The target is the Activator of Hsp90 ATPase homologue 1/2-like C-terminal domain-containing protein from an unclassified Phenylobacterium.

Target sequence: MTAPTLTHGRFTLERFYPHAVERVFFAHADKDTLYRWRVSGEGFVVHSHELDFREGGREFSGFRYGDGPEMTFAAEYHVIIPNRRIVNTYRMTMGGEPLSVSLLTLDFLPEGGGARLLMTEQGAYFGDPAAVAGREEGMRELLGLLGAELDRTPA

Starting minibinder: MKRISSSEFLRLFFKELKKILKKERKKGDKEKMKKALEELEDKFYRNYEFEGSGINQLLYDIMEYYLKHP

Modelled complex:
């Protein structure tokens, strides 16, 4: 009998936003804003989304994609430096079984009148080794949606 | 190739996925189910265009879940 496949992965994404750093940070700190760009989406049915944005606080989402099995996202916030840094750990499950456990670091860097976001994830991924690359591409897509959210929302 | 929304793609994809699961799960043949799921994925990506490259891995994870839990 072999243990289930486990892959360790790490990636860093970088994106510039022509928006004040406080706005980019707020989009991670405000429950309704975060819901719009990171949690809700075409094809997703979200049953719950909870956010307690503070050091020691938690975030939880229960959802499914299309007619797929129930999924969860559960995070704990370990470091929050206002407008500068967020560090959390998070787990994802599908049908109650682990998909991944990750450390996520976000650095918010003022740059002119805008902001540069550095997002580093590292974690353990249970299943297909391609899951790491898939997570990176999914996160890249979310960073695009963040840009769209910021463009849409008044300052 | 036909361009459709992500919502319409998902509706069609899951409609066919449910047919495969119902048919192949009853037979209990994991290799036939795996092959049918691969053919479904191939068919949909050949015939439809939509945005969301990260969604491809999510759909793959869903299919793998159903292979493990017949």
């Amino acid at each position: 009998m072999t243990a289930p496949t486990l892959t360790h992965g790490r990636f860093t994404l970088e994106r510039f936003y022509p928006h004040a750093v406080e706005r980019v940070f707020f989009a991670h700190a405000d429950k309704d804003t975060l819901y719009r760009w990171r949690v809700s989406g075409e094809g997703f049915v979200v049953h719950s989304h909870e956010l307690d944005f503070r050091e020691g606080g938690r975030e939880f989402s229960g959802f499914r994609y299309g007619d797929g099995p129930e999924m969860t996202f559960a995070a704990e916030y370990h470091v929050i430096i206002p407008n500068r840094r967020i560090v959390n750990t998070y787990r994802m499950t599908m049908g109650g079984e682990p998909l991944s456990v990750s450390l996520l670091t976000l650095d918010f860097l003022p740059e002119g009148g805008g902001a540069r976001l550095l997002m580093t994830e590292q974690g353990a991924y249970f299943g297909d080794p391609a899951a790491v690359a898939g997570r990176e591409e999914g996160m890249r897509e979310l960073l695009g949606l963040l840009g769209a959210e910021l463009d849409r929302t008044p300052a | 190739m036909k361009r459709i929304s992500s919502s319409e793609f998902l509706r069609l994809f899951f409609k066919e996925l449910k047919k495969i699961l119902k048919k192949e799960r009853k037979k209990g043949d994991k290799e036939k189910m795996k092959k049918a799921l691969e053919e479904l994925e191939d068919k949909f990506y050949r015939n439809y265009e939509f945005e969301g490259s990260g969604i491809n891995q999510l759909l793959y994870d869903i299919m793998e879940y159903y292979l493990k839990h017949p």

Every structure and outcome here comes from computation, with no affinity measured.

## Variant 1

The binder's first helix carries Leu10, which rests against target Gly43 and Tyr65, and Lys18, which forms a salt bridge with target Asp67. How should Leu10→Ile + Lys18→Met rank against the starting design, the current lead, in predicted binding?

Result: Level with it, so the lead stays. Ile10 keeps only target Tyr65, and uncharged Met18 merely grazes Asp67. New hydrogen bonds, from binder Arg11 to target Tyr65 and binder Ser53 to target Glu137, may offset these losses and others along helix 3.

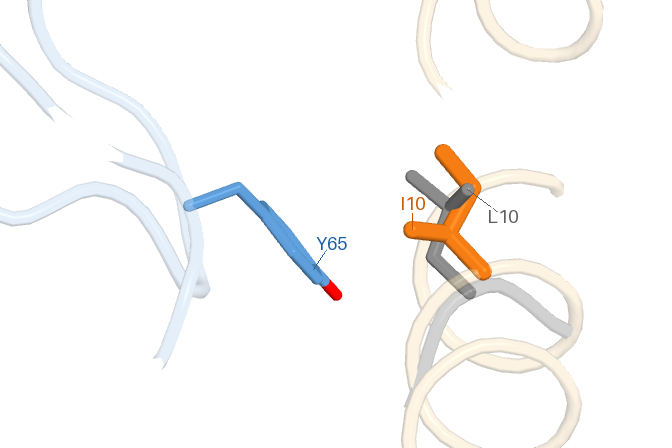
Leu10→Ile beside target Tyr65, with the old side chain gray, the new one orange and target residues blue. These views use one predicted model apiece and draw its polar contacts as dashes; the text follows the consensus of the predictions, so the two can differ.

## Variant 2

Binder Leu10 meets target Gly43 and Tyr65, while Asp61, in helix 3, just brushes target Met94. Is Leu10→Ile + Asp61→Tyr predicted to bind more tightly than the current lead?

Result: No, predicted binding is essentially unchanged, and the lead stays. The variant cannot be placed reliably on the target, so its contacts offer no explanation.

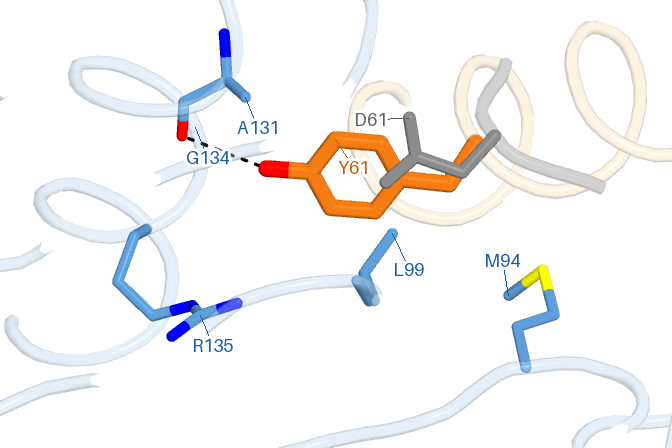
Asp61→Tyr with target Met94, Leu99 and Arg135.

## Variant 3

In binder helix 3, Leu59 leans on target Tyr65 and Tyr60 on target Asp128. Is Leu59→Tyr + Tyr60→Phe a help, a hindrance or neither for predicted binding?

Result: A hindrance. The binding arrangement is uncertain. A bulkier ring may crowd target Tyr65, or the missing hydroxyl may matter beside Asp128.

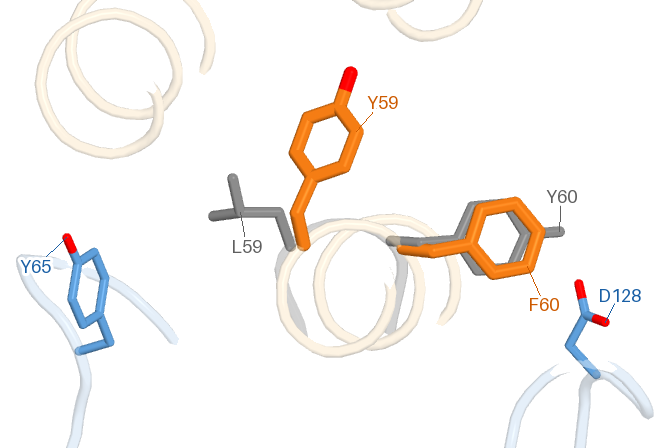
Leu59→Tyr + Tyr60→Phe with target Tyr65 and Asp128.

## Variant 4

Binder Leu10, Ile55 and Leu58 all contact target Tyr65, with Leu58 also reaching Phe44 and Met71, and binder Lys18 pairs with target Asp67. In what direction, if any, would Leu10→Ile + Lys18→His + Ile55→Val + Leu58→Asn move predicted binding?

Result: Downward. No dependable structure emerges. Polar asparagine in a hydrophobic patch is a plausible cause, though any of the four mutations could contribute.

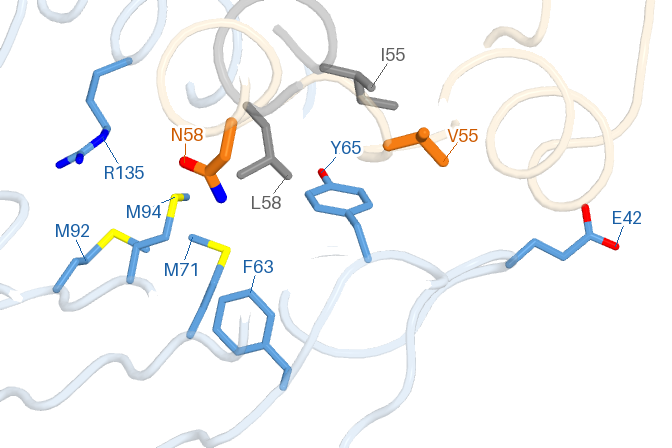
Ile55→Val + Leu58→Asn with target residues including Tyr65 and Met71.

## Variant 5

The binder's loop residue Gly52 grazes target Glu141, Ile55 meets Tyr65 and Asp61 brushes Met94. Binder Tyr66 lies against target Pro69 and hydrogen-bonds to the Asp67 backbone. Where should Gly52→Val + Ile55→Glu + Asp61→Phe + Tyr66→His rank against the current lead?

Result: Below it in predicted binding. With the placement in doubt, a charge beside target Tyr65 and a smaller ring against Pro69 are only suspects.

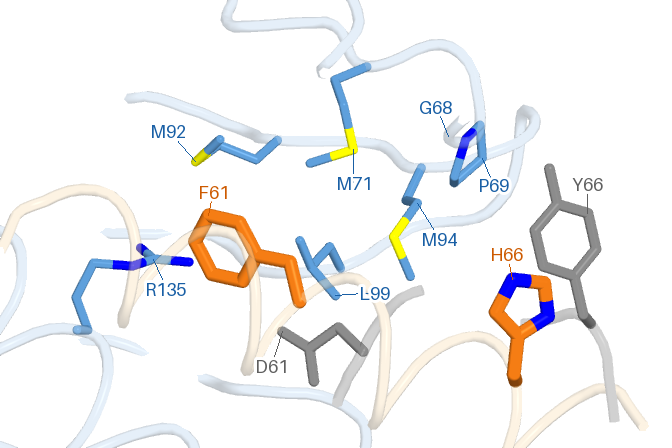
Asp61→Phe + Tyr66→His with target residues including Pro69 and Met94.

## Variant 6

Ser6, early in binder helix 1, touches target Glu42 and shares a backbone hydrogen bond with it. Is Ser6→Lys expected to bind more tightly than the current lead?

Result: Yes, tighter binding is predicted, and this becomes the lead. Lys6 makes the same contacts, so they do not explain the gain. A positive charge near the glutamate may help, although no salt bridge appears.

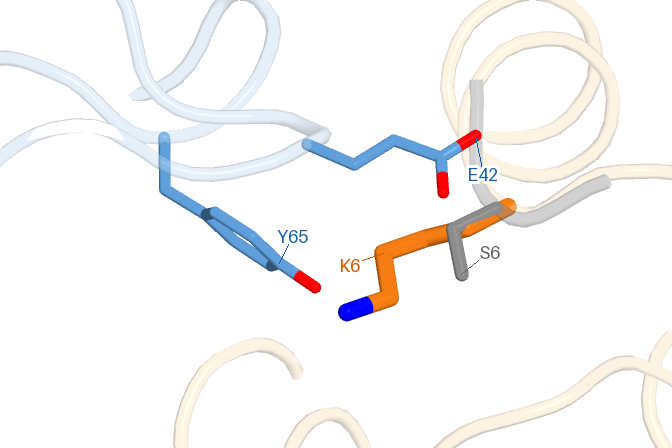
Ser6→Lys with target Glu42 and Tyr65.

## Variant 7

Binder Ile62 nestles among target Tyr65, Gly68, Pro69 and Met94, and the binder's own Tyr65 covers target Pro69, Met94 and Gly95. Binder Gly52 and Asp61 make only glancing contacts. What is the verdict on Gly52→Lys + Asp61→Gly + Ile62→Val + Tyr65→Asn?

Result: A large hindrance to predicted binding. The complex cannot be modelled with confidence. Smaller side chains probably leave Pro69 and Met94 poorly covered, and glycine may loosen the helix.

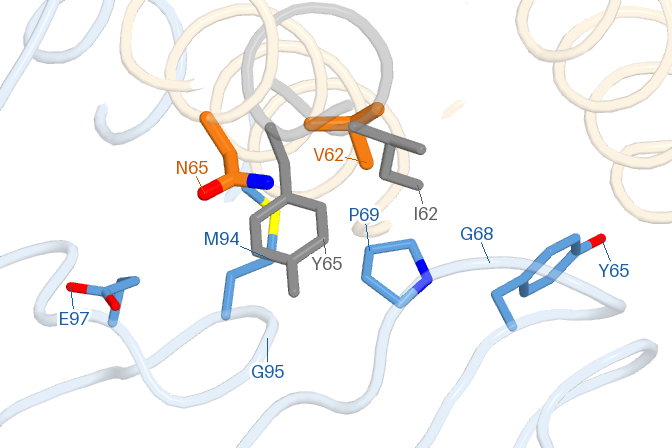
Ile62→Val + Tyr65→Asn with target Tyr65, Pro69, Met94 and neighbours.

## Variant 8

Binder Leu10 sits against target Gly43 and Tyr65, and binder Tyr60 against target Asp128. Which way, if at all, would Leu10→Phe + Tyr60→Phe shift predicted binding?

Result: Downward, with no trustworthy placement. Both variants containing Phe60 fall behind, which hints that the hydroxyl matters. Neither isolates it, however, and Phe10 may simply be too bulky.

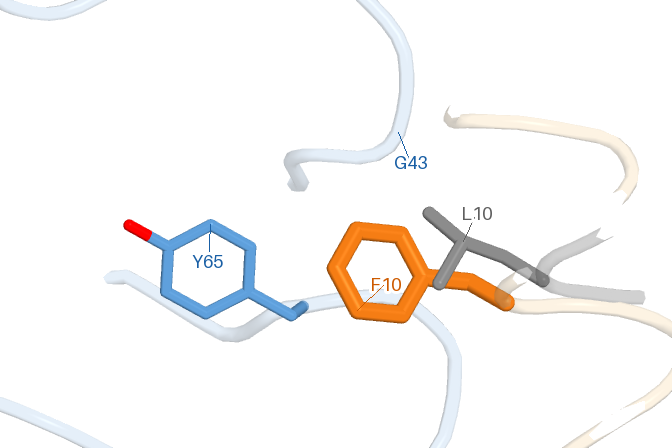
Leu10→Phe with target Gly43 and Tyr65.

## Variant 9

Binder Lys18 lies against target Asp67 in a salt bridge, and binder Ile55 touches target Tyr65. How should Lys18→Arg + Ile55→His compare with the current lead in predicted binding?

Result: It ranks above, and both mutations are carried forward. Arg18 keeps the salt bridge. His55 contacts target Phe44 and Tyr65 and hydrogen-bonds to the tyrosine, while binder Gln57 gains a hydrogen bond to target Asp128. Histidine may suit this spot by offering both a ring and a polar group, but arginine could share the credit.

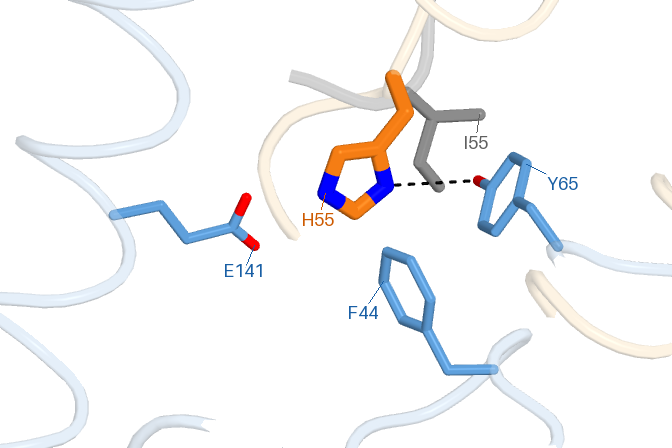
Ile55→His with target Phe44, Tyr65 and Glu141.

## Variant 10

At the start of binder helix 3, Ser53 hydrogen-bonds to target Glu141, and Gly54 has no consistent contact in the current lead. Is Ser53→Ala + Gly54→Ile predicted to tighten binding?

Result: Yes, tighter binding is predicted, giving a new lead. Ala53 meets target Glu137, Ile54 fits against Gly138, Glu141 and Leu142, and both form backbone hydrogen bonds with Glu141. Isoleucine plausibly fills room that glycine leaves against this target helix, though the two mutations are not separated.

Elsewhere, the hydrogen bond to target Asp128 passes from binder Gln57 to Tyr60, binder Asp61 settles against target Met94, and His55 loses target Phe44.

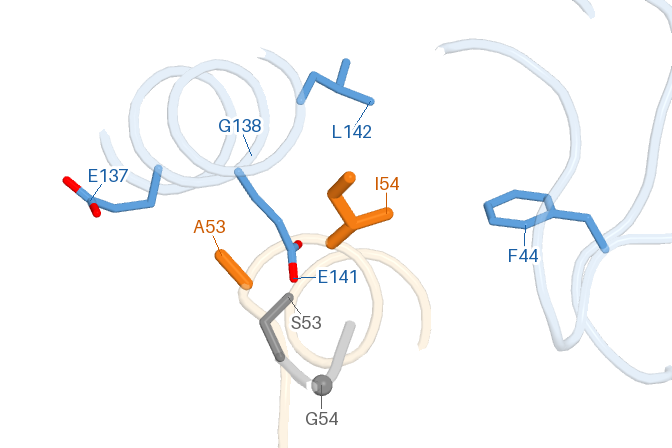
Ser53→Ala + Gly54→Ile with target Glu137, Gly138, Glu141 and Leu142.

## Variant 11

Binder Ala53 and Ile54 hold the target helix around Glu141, while binder Asp61 and Tyr65 both touch target Met94. Would Ala53→Leu + Ile54→Ser + Asp61→Glu + Tyr65→Gly help predicted binding, hinder it or do neither?

Result: A large hindrance. The binder's position is unresolved. Losing both the isoleucine and the tyrosine likely strips hydrophobic contact from both ends of helix 3.

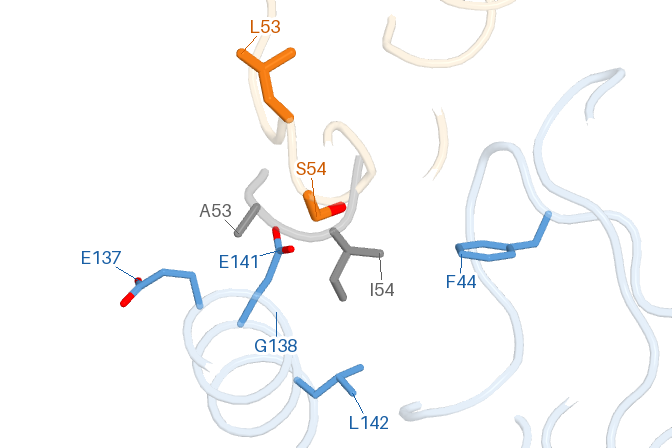
Ala53→Leu + Ile54→Ser with target Glu137, Glu141, Leu142 and neighbours.

## Variant 12

Binder Tyr65 covers target Pro69, Met94 and Gly95, and binder Tyr66 also leans on Pro69. In what direction, if any, would Tyr65→Phe + Tyr66→Leu take predicted binding?

Result: Sharply downward, with no reliable model of the complex. Both replacements are hydrophobic, so that property alone seems insufficient. The ring at 66 or either hydroxyl may matter.

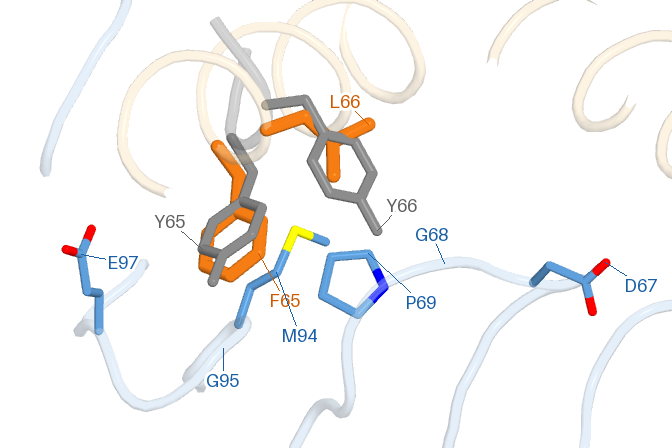
Tyr65→Phe + Tyr66→Leu with target Pro69, Met94, Glu97 and neighbours.

## Variant 13

Binder Lys23, in helix 1, and Phe44, in helix 2, have no regular target partner. Binder Asp61 touches target Met94, and His69, in the final loop, hydrogen-bonds to target Glu97. Where should Lys23→Arg + Phe44→Met + Asp61→Leu + His69→Asn rank in predicted binding?

Result: Above the current lead, and all four mutations stay. Arg23 and Met44 remain out of steady contact, Asn69 preserves the hydrogen bond, and binder Ile54 picks up target Phe44. Leu61 still touches Met94 and probably suits it better than a charged aspartate, but its share of the gain is unknown.

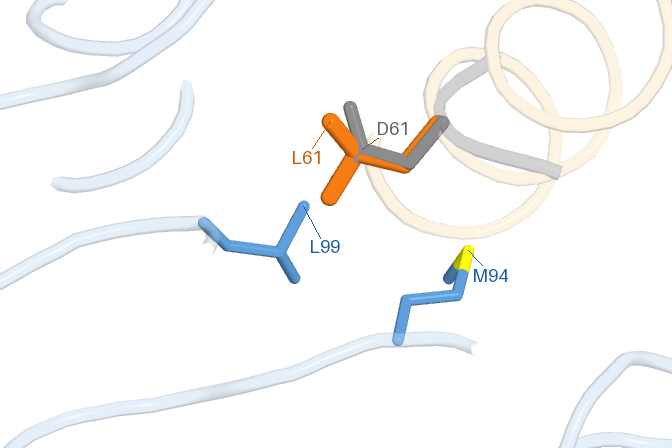
Asp61→Leu with target Met94 and Leu99.

## Variant 14

Neither Asn56 nor Lys68, both in binder helix 3, keeps a lasting contact with the target. Is Asn56→Lys + Lys68→Arg expected to bind more tightly than the current lead?

Result: Yes, it is predicted to bind more tightly and takes the lead. Arg68 forms a salt bridge with target Glu97, which binder Tyr65 now also touches, while Lys56 finds no steady partner. Arginine's longer reach is a likely explanation, although it is not tested alone.

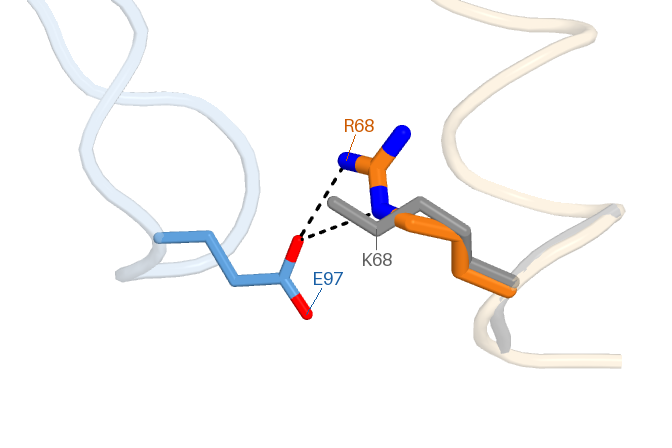
Lys68→Arg with target Glu97.

## Variant 15

Binder Ile20, in helix 1, has no consistent target contact, while Leu58 sits among target Phe44, Tyr65 and Met71. Is Ile20→Val + Leu58→Arg a help, a hindrance or neither?

Result: A large hindrance to predicted binding. The structure is uncertain, but pushing a long, charged side chain into a hydrophobic patch is probably costly.

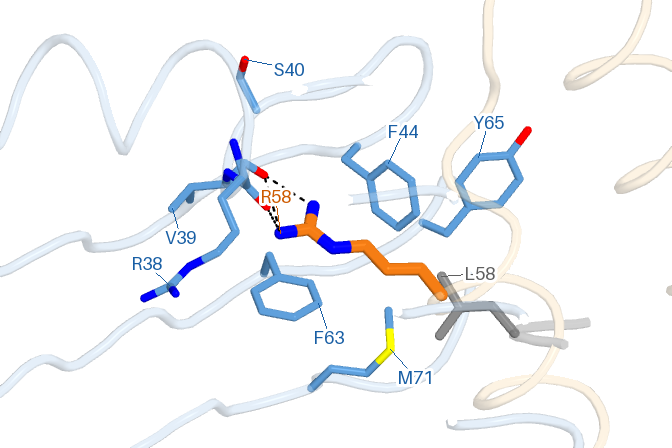
Leu58→Arg with target residues including Phe44, Tyr65 and Met71.

## Variant 16

Binder Arg18 forms a salt bridge with target Asp67, and binder Leu59 rests against target Tyr65. Which way, if at all, would Arg18→Asn + Leu59→His move predicted binding?

Result: Sharply downward. Neither new residue holds a contact. Binder Ile62 also loses target Tyr65, and binder Tyr65 loses target Glu97. Variant 1 gives up the salt bridge without falling behind, so the disturbed packing around target Tyr65 may matter more.

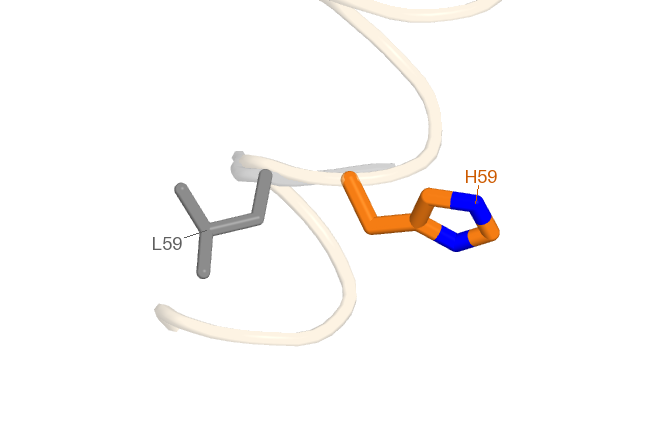
Leu59→His, with no target residue close enough to draw.

## Variant 17

Binder Gln57 touches target Gly134, and its neighbour Leu58 meets target Phe44, Tyr65 and Met71. How should Gln57→Asn + Leu58→Arg rank against the current lead in predicted binding?

Result: Far below it. Asn57 keeps Gly134, but Arg58 loses Met71. Binder His55 gains a hydrogen bond to target Glu141, while Ala53 loses its hold on Glu137 and Glu141, and Ile54 leaves Gly138. Arginine, shared with variant 15, probably fits poorly and displaces the start of helix 3.

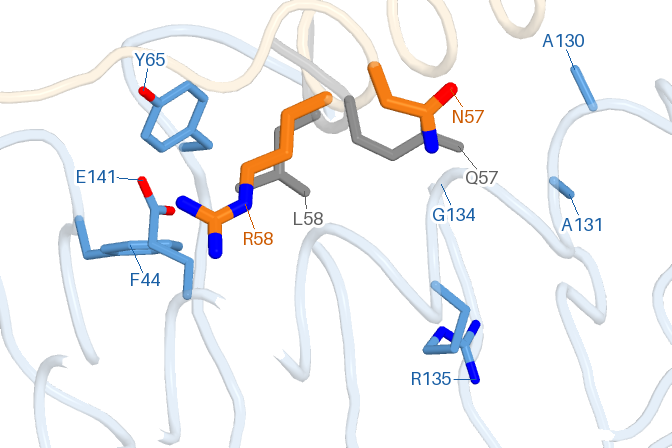
Gln57→Asn + Leu58→Arg with target Phe44, Tyr65, Gly134 and neighbours.

## What this target wants

The best design is variant 14, with a confidently modelled interface and far better predicted binding than the start.

Final sequence: MKRISKSEFLRLFFKELRKILKRERKKGDKEKMKKALEELEDKMYRNYEFEGAIHKQLLYLIMEYYLRNP

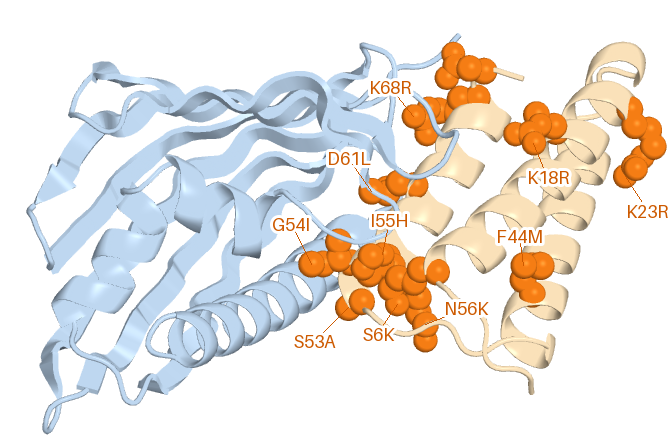
The final complex, with the target pale blue, the binder pale orange and side chains that differ from the start as orange spheres.

The predictions favor a hydrophobic centre around target Tyr65, supplied by binder Leu10, Leu58, Leu59 and Ile62, with His55 adding a hydrogen bond. Beside it, binder Phe14 covers the target's Gly66 to Gly68 loop. The favored designs also fill space at both ends of helix 3. Ala53 and Ile54 lie against the target's Glu137 to Leu142 stretch, while Leu61 and the binder's Tyr65 and Tyr66 cover target Met94 and Pro69.

Around the acidic rim, the predictions favor positive or hydrogen-bonding binder residues: Lys6 and Ser7 at target Glu42, Arg18 at Asp67, Tyr60 at Asp128, and Arg68 and Asn69 at Glu97.

They disfavor designs that put polar or charged side chains at binder position 58, replace Leu59 with a ring, or give up the tyrosines at 60, 65 and 66. Only Ser6→Lys is tested alone, so the other preferences are inferred from combinations.